The target is an acyl-CoA-binding protein from Bacteroidota, and the binder is a nanobody (VHH).

Target sequence: MELQELFEQAVAGTKTLTEKPDNETLLKLYSLYKQATEGDNAESGPSNPFDFVAKFKHEAWDKLKGTSREEAMEKYIALVNVLKGQ

Starting nanobody: EVQLVESGGRLVRTGGSLRLSCAASGDVDSIFAVGWFRQAPGKEREVVAEIVRYYPDTWHADFVKGRFTISRDNAKNTVYLQMNSLKPEDTAVYYCAAQEIYSEDGVWPHWGQGTQVTVSS

The site spans two stretches of the target. One contributes loop residue K20 and helical N23, E24, L26 and L27; the other, loop residues P49, F50 and D51 and helical F52 through K57. Numbering runs sequentially along each chain and follows no antibody scheme. All structures and binding effects here are computed, not measured.

## Trial 1: E50W

Claim: E50W, in CDR2, improves on the starting design. Agree or disagree?

Result: Disagree; it is predicted to bind worse. E50 rests against target F52, whereas the variant cannot be placed reliably. Tryptophan may be too bulky here. The start remains the current lead.

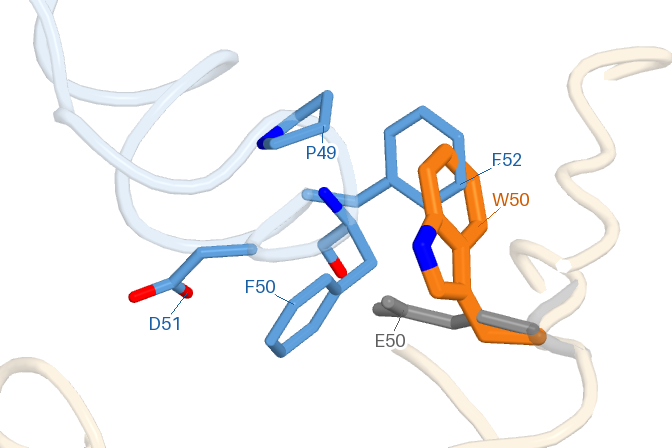
E50W overlaid on the earlier pose, with the old side chain gray, the new one orange and target P49, F50, D51 and F52 blue. Here and below, any dashes link polar atoms that lie close in one sampled model; the description keeps to bonds found in a majority of the models.

## Trial 2: F32D

Does F32D, in CDR1, leave binding better or worse than the current lead's?

Result: Worse, by prediction. F32 nestles among target N23, F52, V53 and F56. The variant's pose is uncertain, but a small, charged aspartate probably suits this largely hydrophobic patch poorly.

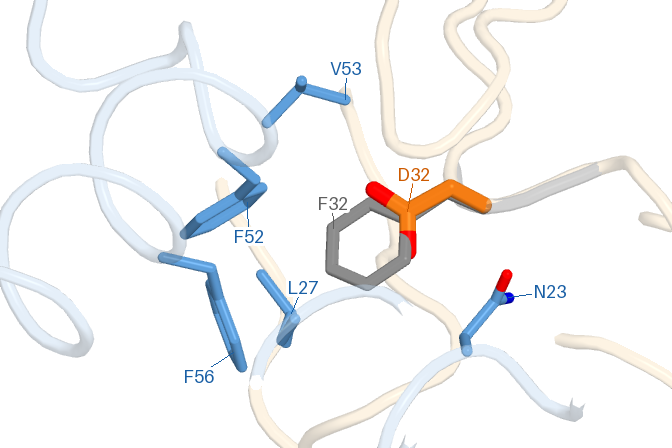
F32D overlaid on the earlier pose, with target N23, F52, V53 and F56.

## Trial 3: F32N, E50W, D57E

What consequence do F32N in CDR1 and E50W and D57E in CDR2 have for binding?

Result: Predicted binding weakens. All three original residues touch target F52, and D57 also pairs with target K55. No dependable pose emerges. E50W is unfavorable alone, so the other swaps cannot be judged separately.

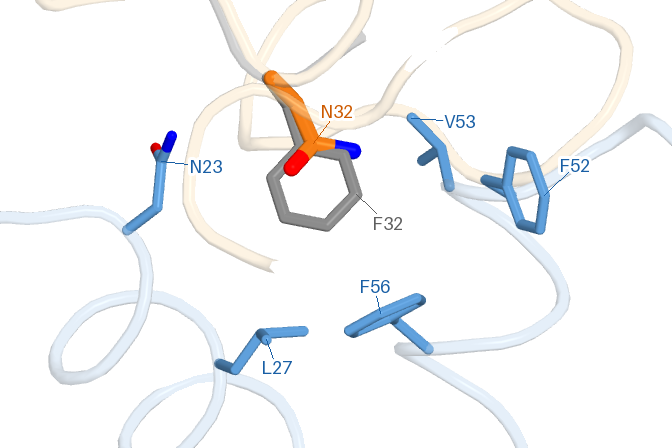
F32N overlaid on the earlier pose, with target N23, F52, V53 and F56.

## Trial 4: I101F

Is I101F, in CDR3, enhancing, neutral or detrimental for affinity?

Result: Detrimental, as modelled. I101 lies against target L26 and L27 and makes a backbone hydrogen bond to target K57. A larger, rigid ring may fit badly, though the variant's placement is too doubtful to confirm this.

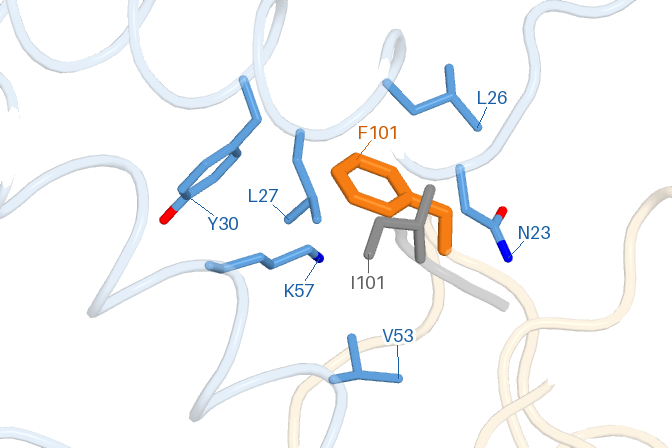
I101F with target L26, L27, Y30 and K57.

## Trial 5: V52Y, E100W, S103I

Claim: V52Y in CDR2, with E100W and S103I in CDR3, makes a better binder. Agree or disagree?

Result: Disagree; computed binding is worse. V52 contacts target F52 and F56, while E100 and S103 only graze the target. Each swap adds bulk, so crowding is plausible, but no trustworthy pose is available to show it.

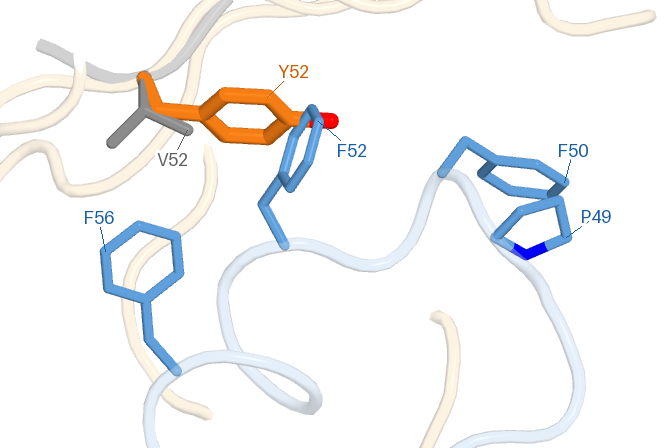
V52Y overlaid on the earlier pose, with target F50, F52 and F56.

## Trial 6: D57W

Does the nanobody bind better or worse with D57W in CDR2?

Result: Worse, by prediction. D57 sits against target F52 and F56 and forms a salt bridge with target K55. The variant's pose is unresolved, but tryptophan cannot supply that charge pair, which may explain the decline.

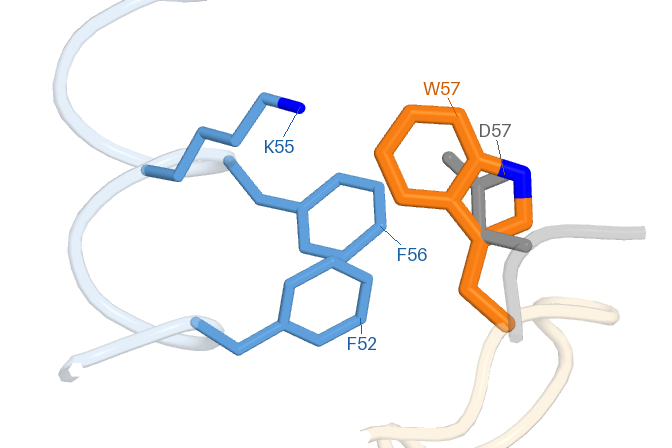
D57W with target F52, K55 and F56.

## Trial 7: I101L

What does I101L, in CDR3, do to binding?

Result: Predicted binding is about unchanged, and I101 stays. Leucine keeps the backbone hydrogen bond to target K57 and leans on that residue instead of target L26 and L27. Binder F32, A33 and Y55 gain contacts, while D57 loses its salt bridge and W59 leaves target P49 and F50. These shifts may cancel.

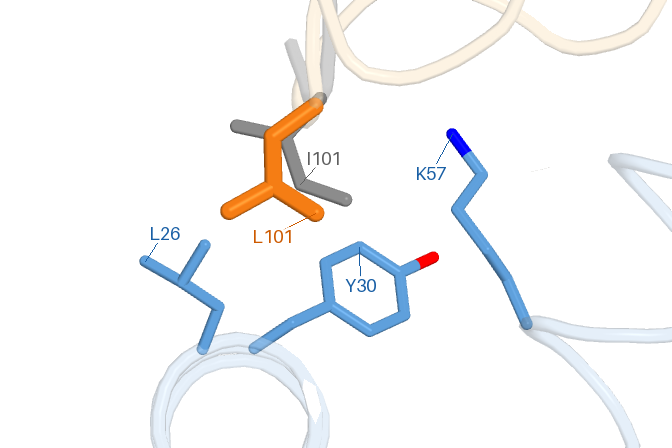
I101L, with the old binder overlaid on the new pose, beside target L26, Y30 and K57.

## Trial 8: Y102T

How would you classify Y102T, in CDR3: enhancing, neutral or detrimental?

Result: Enhancing for predicted affinity, and the variant becomes the current lead. Y102 presses against target L26, whereas the smaller threonine only brushes target L26 and K57. The contacts alone do not explain the gain.

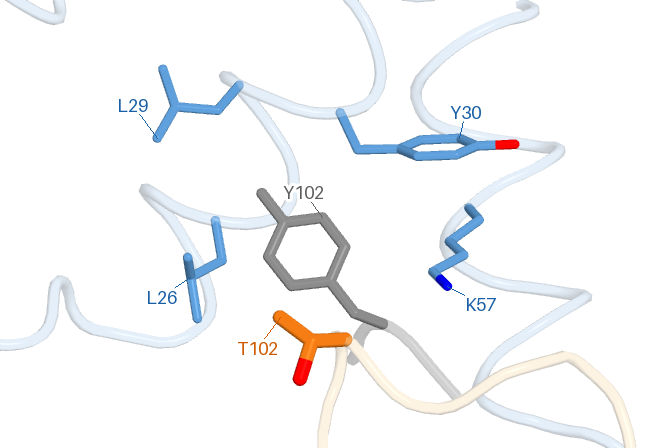
Y102T with target L26, L29, Y30 and K57.

## Trial 9: Y54Q

Claim: Y54Q, in CDR2, improves on the current lead. Agree or disagree?

Result: Agree; it is predicted to bind better and is carried forward. Y54 has no consistent target contact, but glutamine hydrogen-bonds to target N23. Its flexible amide can both donate and accept hydrogen bonds, which probably suits an asparagine partner.

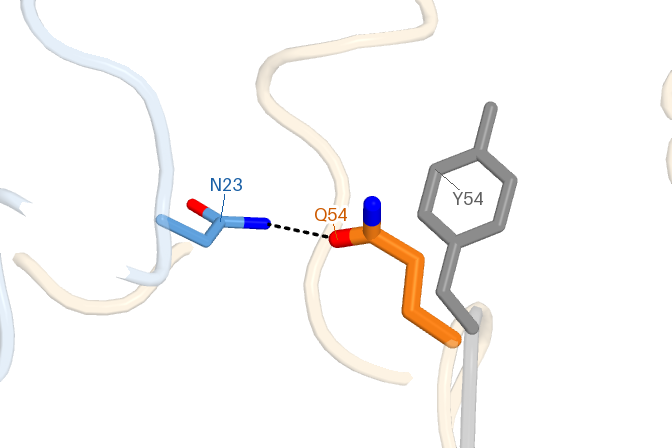
Y54Q with target N23.

## Trial 10: E50D, Y55R, S103E

Do E50D and Y55R in CDR2, with S103E in CDR3, leave binding better or worse?

Result: Far better, by prediction, and all three join the current lead. The shorter D50 keeps contact with target F50 and F52. R55 stays against target F56 and adds a salt bridge to target E24, while E103 only skims target K57.

Elsewhere, binder F32 reaches target L27, Q99 hydrogen-bonds to target D51, and T102 takes over from I101 the backbone bond to target K57. Q54 loses its bond to target N23. This comparison cannot credit any single swap.

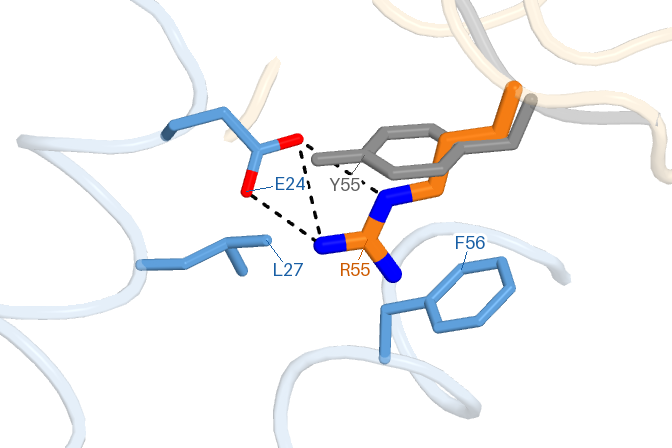
Y55R with target E24, L27 and F56.

## Trial 11: D50E, Q54N, E100Q

What happens to binding with D50E and Q54N in CDR2 and E100Q in CDR3?

Result: Modelled binding becomes far weaker, and the current lead stands. E50 keeps target F52 but loses target F50, and N54 gives up a faint contact with target N23. Neutral Q100 cannot maintain E100's salt bridge to target K20, and binder Q99 loses its bond to target D51. Any of these losses could contribute.

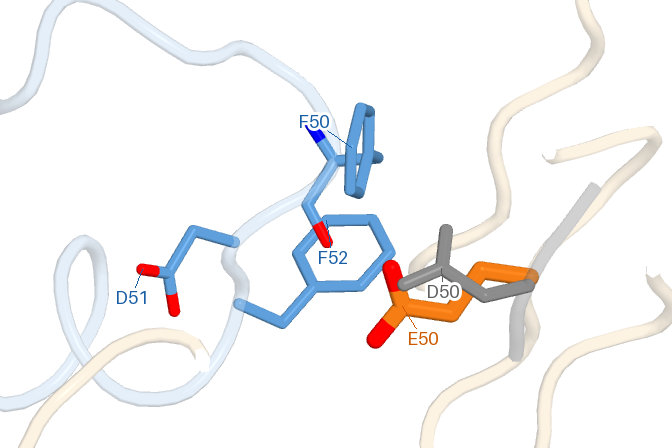
D50E with target F50, D51 and F52.

## Trial 12: R55S

Is R55S, in CDR2, enhancing, neutral or detrimental?

Result: Neutral for computed affinity, so R55 stays. Serine forfeits the salt bridge to target E24 and scarcely reaches target F56. Binder V52 picks up target F56, while F32 loses target L27. The bridge appears dispensable, perhaps because water competes for both charges.

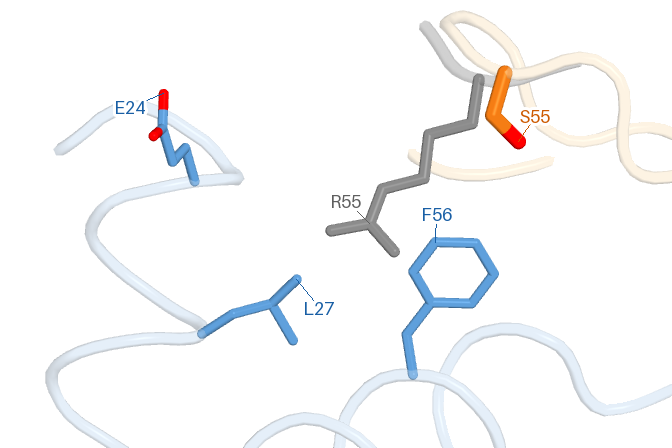
R55S with target E24, L27 and F56.

## Trial 13: S30L, D50R, W59L

Claim: S30L in CDR1, with D50R and W59L in CDR2, makes a better binder. Agree or disagree?

Result: Disagree; predicted binding is far worse. S30 is peripheral, but D50 and W59 both meet target F50 and F52, and W59 also covers target P49. The variant has no reliable pose. Reversing a charge and removing a broad aromatic face are both plausible causes, neither tested alone.

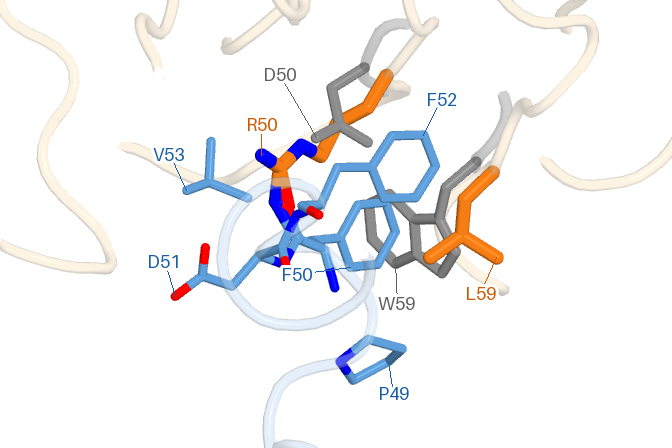
D50R and W59L with target P49, F50, D51 and F52.

## Trial 14: T58V

Does T58V, in CDR2, leave binding better or worse?

Result: Neither; modelled binding is about equal, and T58 stays. Both similarly sized side chains merely graze target F52, so exchanging a hydroxyl for a methyl probably matters little.

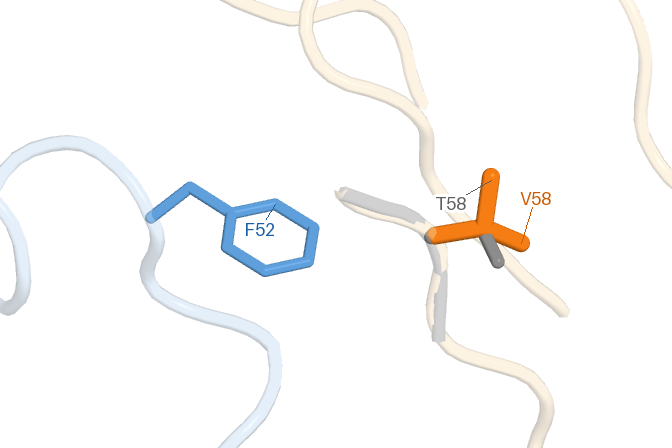
T58V with target F52.

## Trial 15: R55Y

What consequence does R55Y, restoring the original CDR2 residue, have for binding?

Result: Essentially none is predicted, and R55 stays. Tyrosine keeps contact with target F56, joined by binder V52, but lacks the bridge to target E24. This suggests that trial 10's gain comes mainly from E50D, S103E or both.

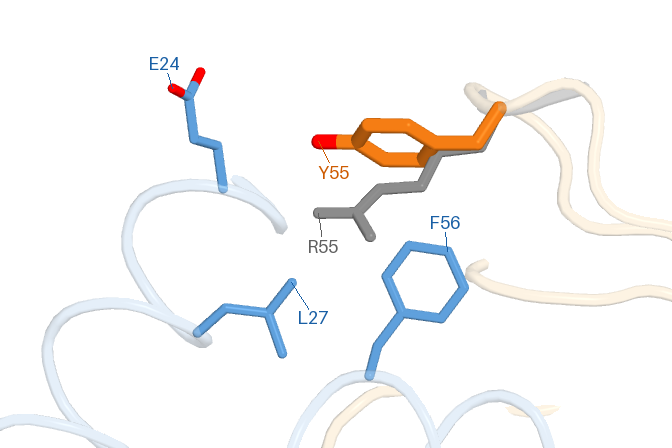
R55Y with target E24, L27 and F56.

## Trial 16: I31V

How would you classify I31V, in CDR1: enhancing, neutral or detrimental?

Result: Neutral for predicted affinity, so I31 stays. Both residues make a backbone hydrogen bond to target N23, which presumably does not need isoleucine's extra carbon.

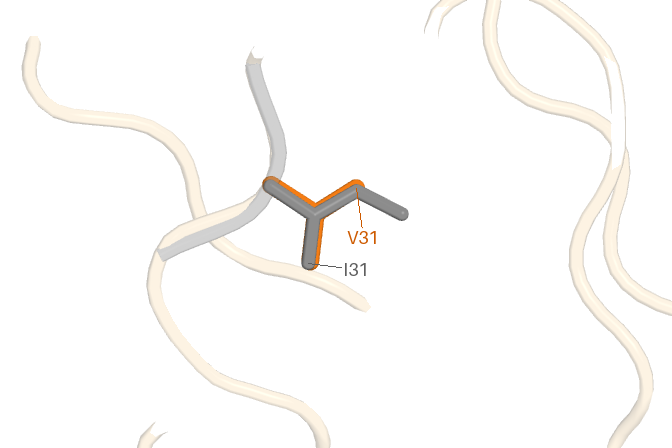
I31V, with no target residue close enough to be drawn.

## Trial 17: I31V, I101T, G106Y

Claim: I31V in CDR1, with I101T and G106Y in CDR3, improves on the current lead. Agree or disagree?

Result: Disagree; computed binding is far worse. V31 keeps its backbone bond. Polar T101 gains a hydrogen bond to target N23 but loses target L27. Y106 lacks glycine's backbone bond to target D51, and neighboring binder D105 loses both its contact with target A54 and its salt bridge to target K57. Since I31V alone is neutral, the CDR3 swaps are the likelier cause, perhaps through poorer packing or a distorted loop.

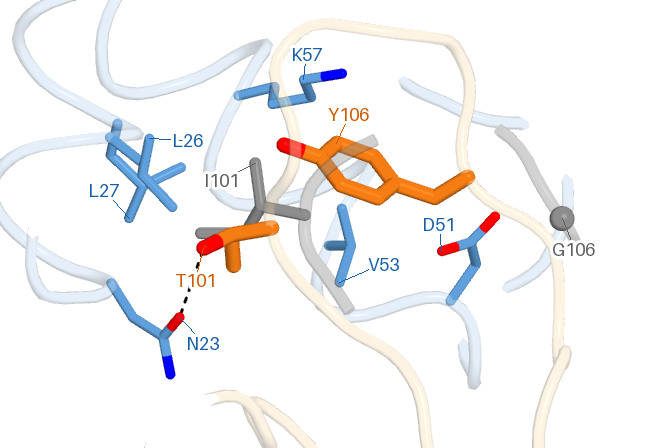
I101T and G106Y with target N23, L26, L27, D51 and K57.

## Trial 18: R55H

Does R55H, in CDR2, leave binding better or worse?

Result: Neither; predicted binding is about equal, and R55 stays. Histidine rests on target F56, as binder V52 now does, and the bridge to target E24 disappears. As with serine and tyrosine, V52's added contact may compensate.

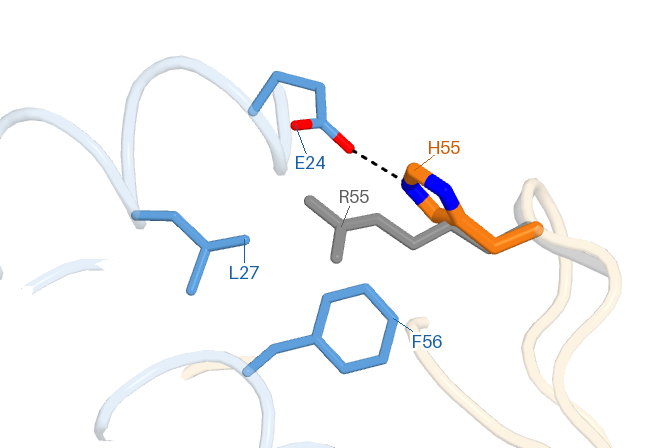
R55H with target E24, L27 and F56.

## What this target wants

The best design is that of trial 10, which carries E50D, Y54Q, Y55R, Y102T and S103E and is predicted to bind far better than the start.

Final nanobody: EVQLVESGGRLVRTGGSLRLSCAASGDVDSIFAVGWFRQAPGKEREVVADIVRQRPDTWHADFVKGRFTISRDNAKNTVYLQMNSLKPEDTAVYYCAAQEITEEDGVWPHWGQGTQVTVSS

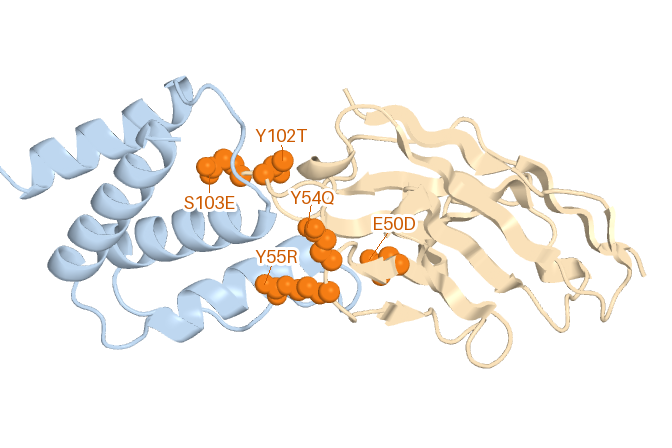
The final complex, with the target pale blue, the binder pale orange and side chains that differ from the start as orange spheres.

The predictions favor hydrophobic cover for the target's nonpolar surface. Aromatic binder F32 meets target L27, F52, V53 and F56, W59 covers target P49, F50 and F52, and framework V47 adds contact with target F50. Binder position 101, beside target L26 and L27, accepts aliphatic isoleucine or leucine better than phenylalanine.

Around this core, the favored design has short acidic side chains at binder positions 50 and 57. Binder D57, E100 and D105 pair with target K55, K20 and K57 respectively, and Q99 and the G106 backbone hydrogen-bond to target D51, though most of these contacts are not tested individually. Threonine at binder position 102 and glutamine at 54 each outperform tyrosine, while positions 31, 55 and 58 tolerate the single swaps tried.

The predictions argue against aspartate at binder position 32 and tryptophan at 50 or 57. Combined swaps also suggest, less certainly, avoiding arginine at 50, extra bulk at 52 or 106, a smaller residue at 59 and loss of the negative charge at 100.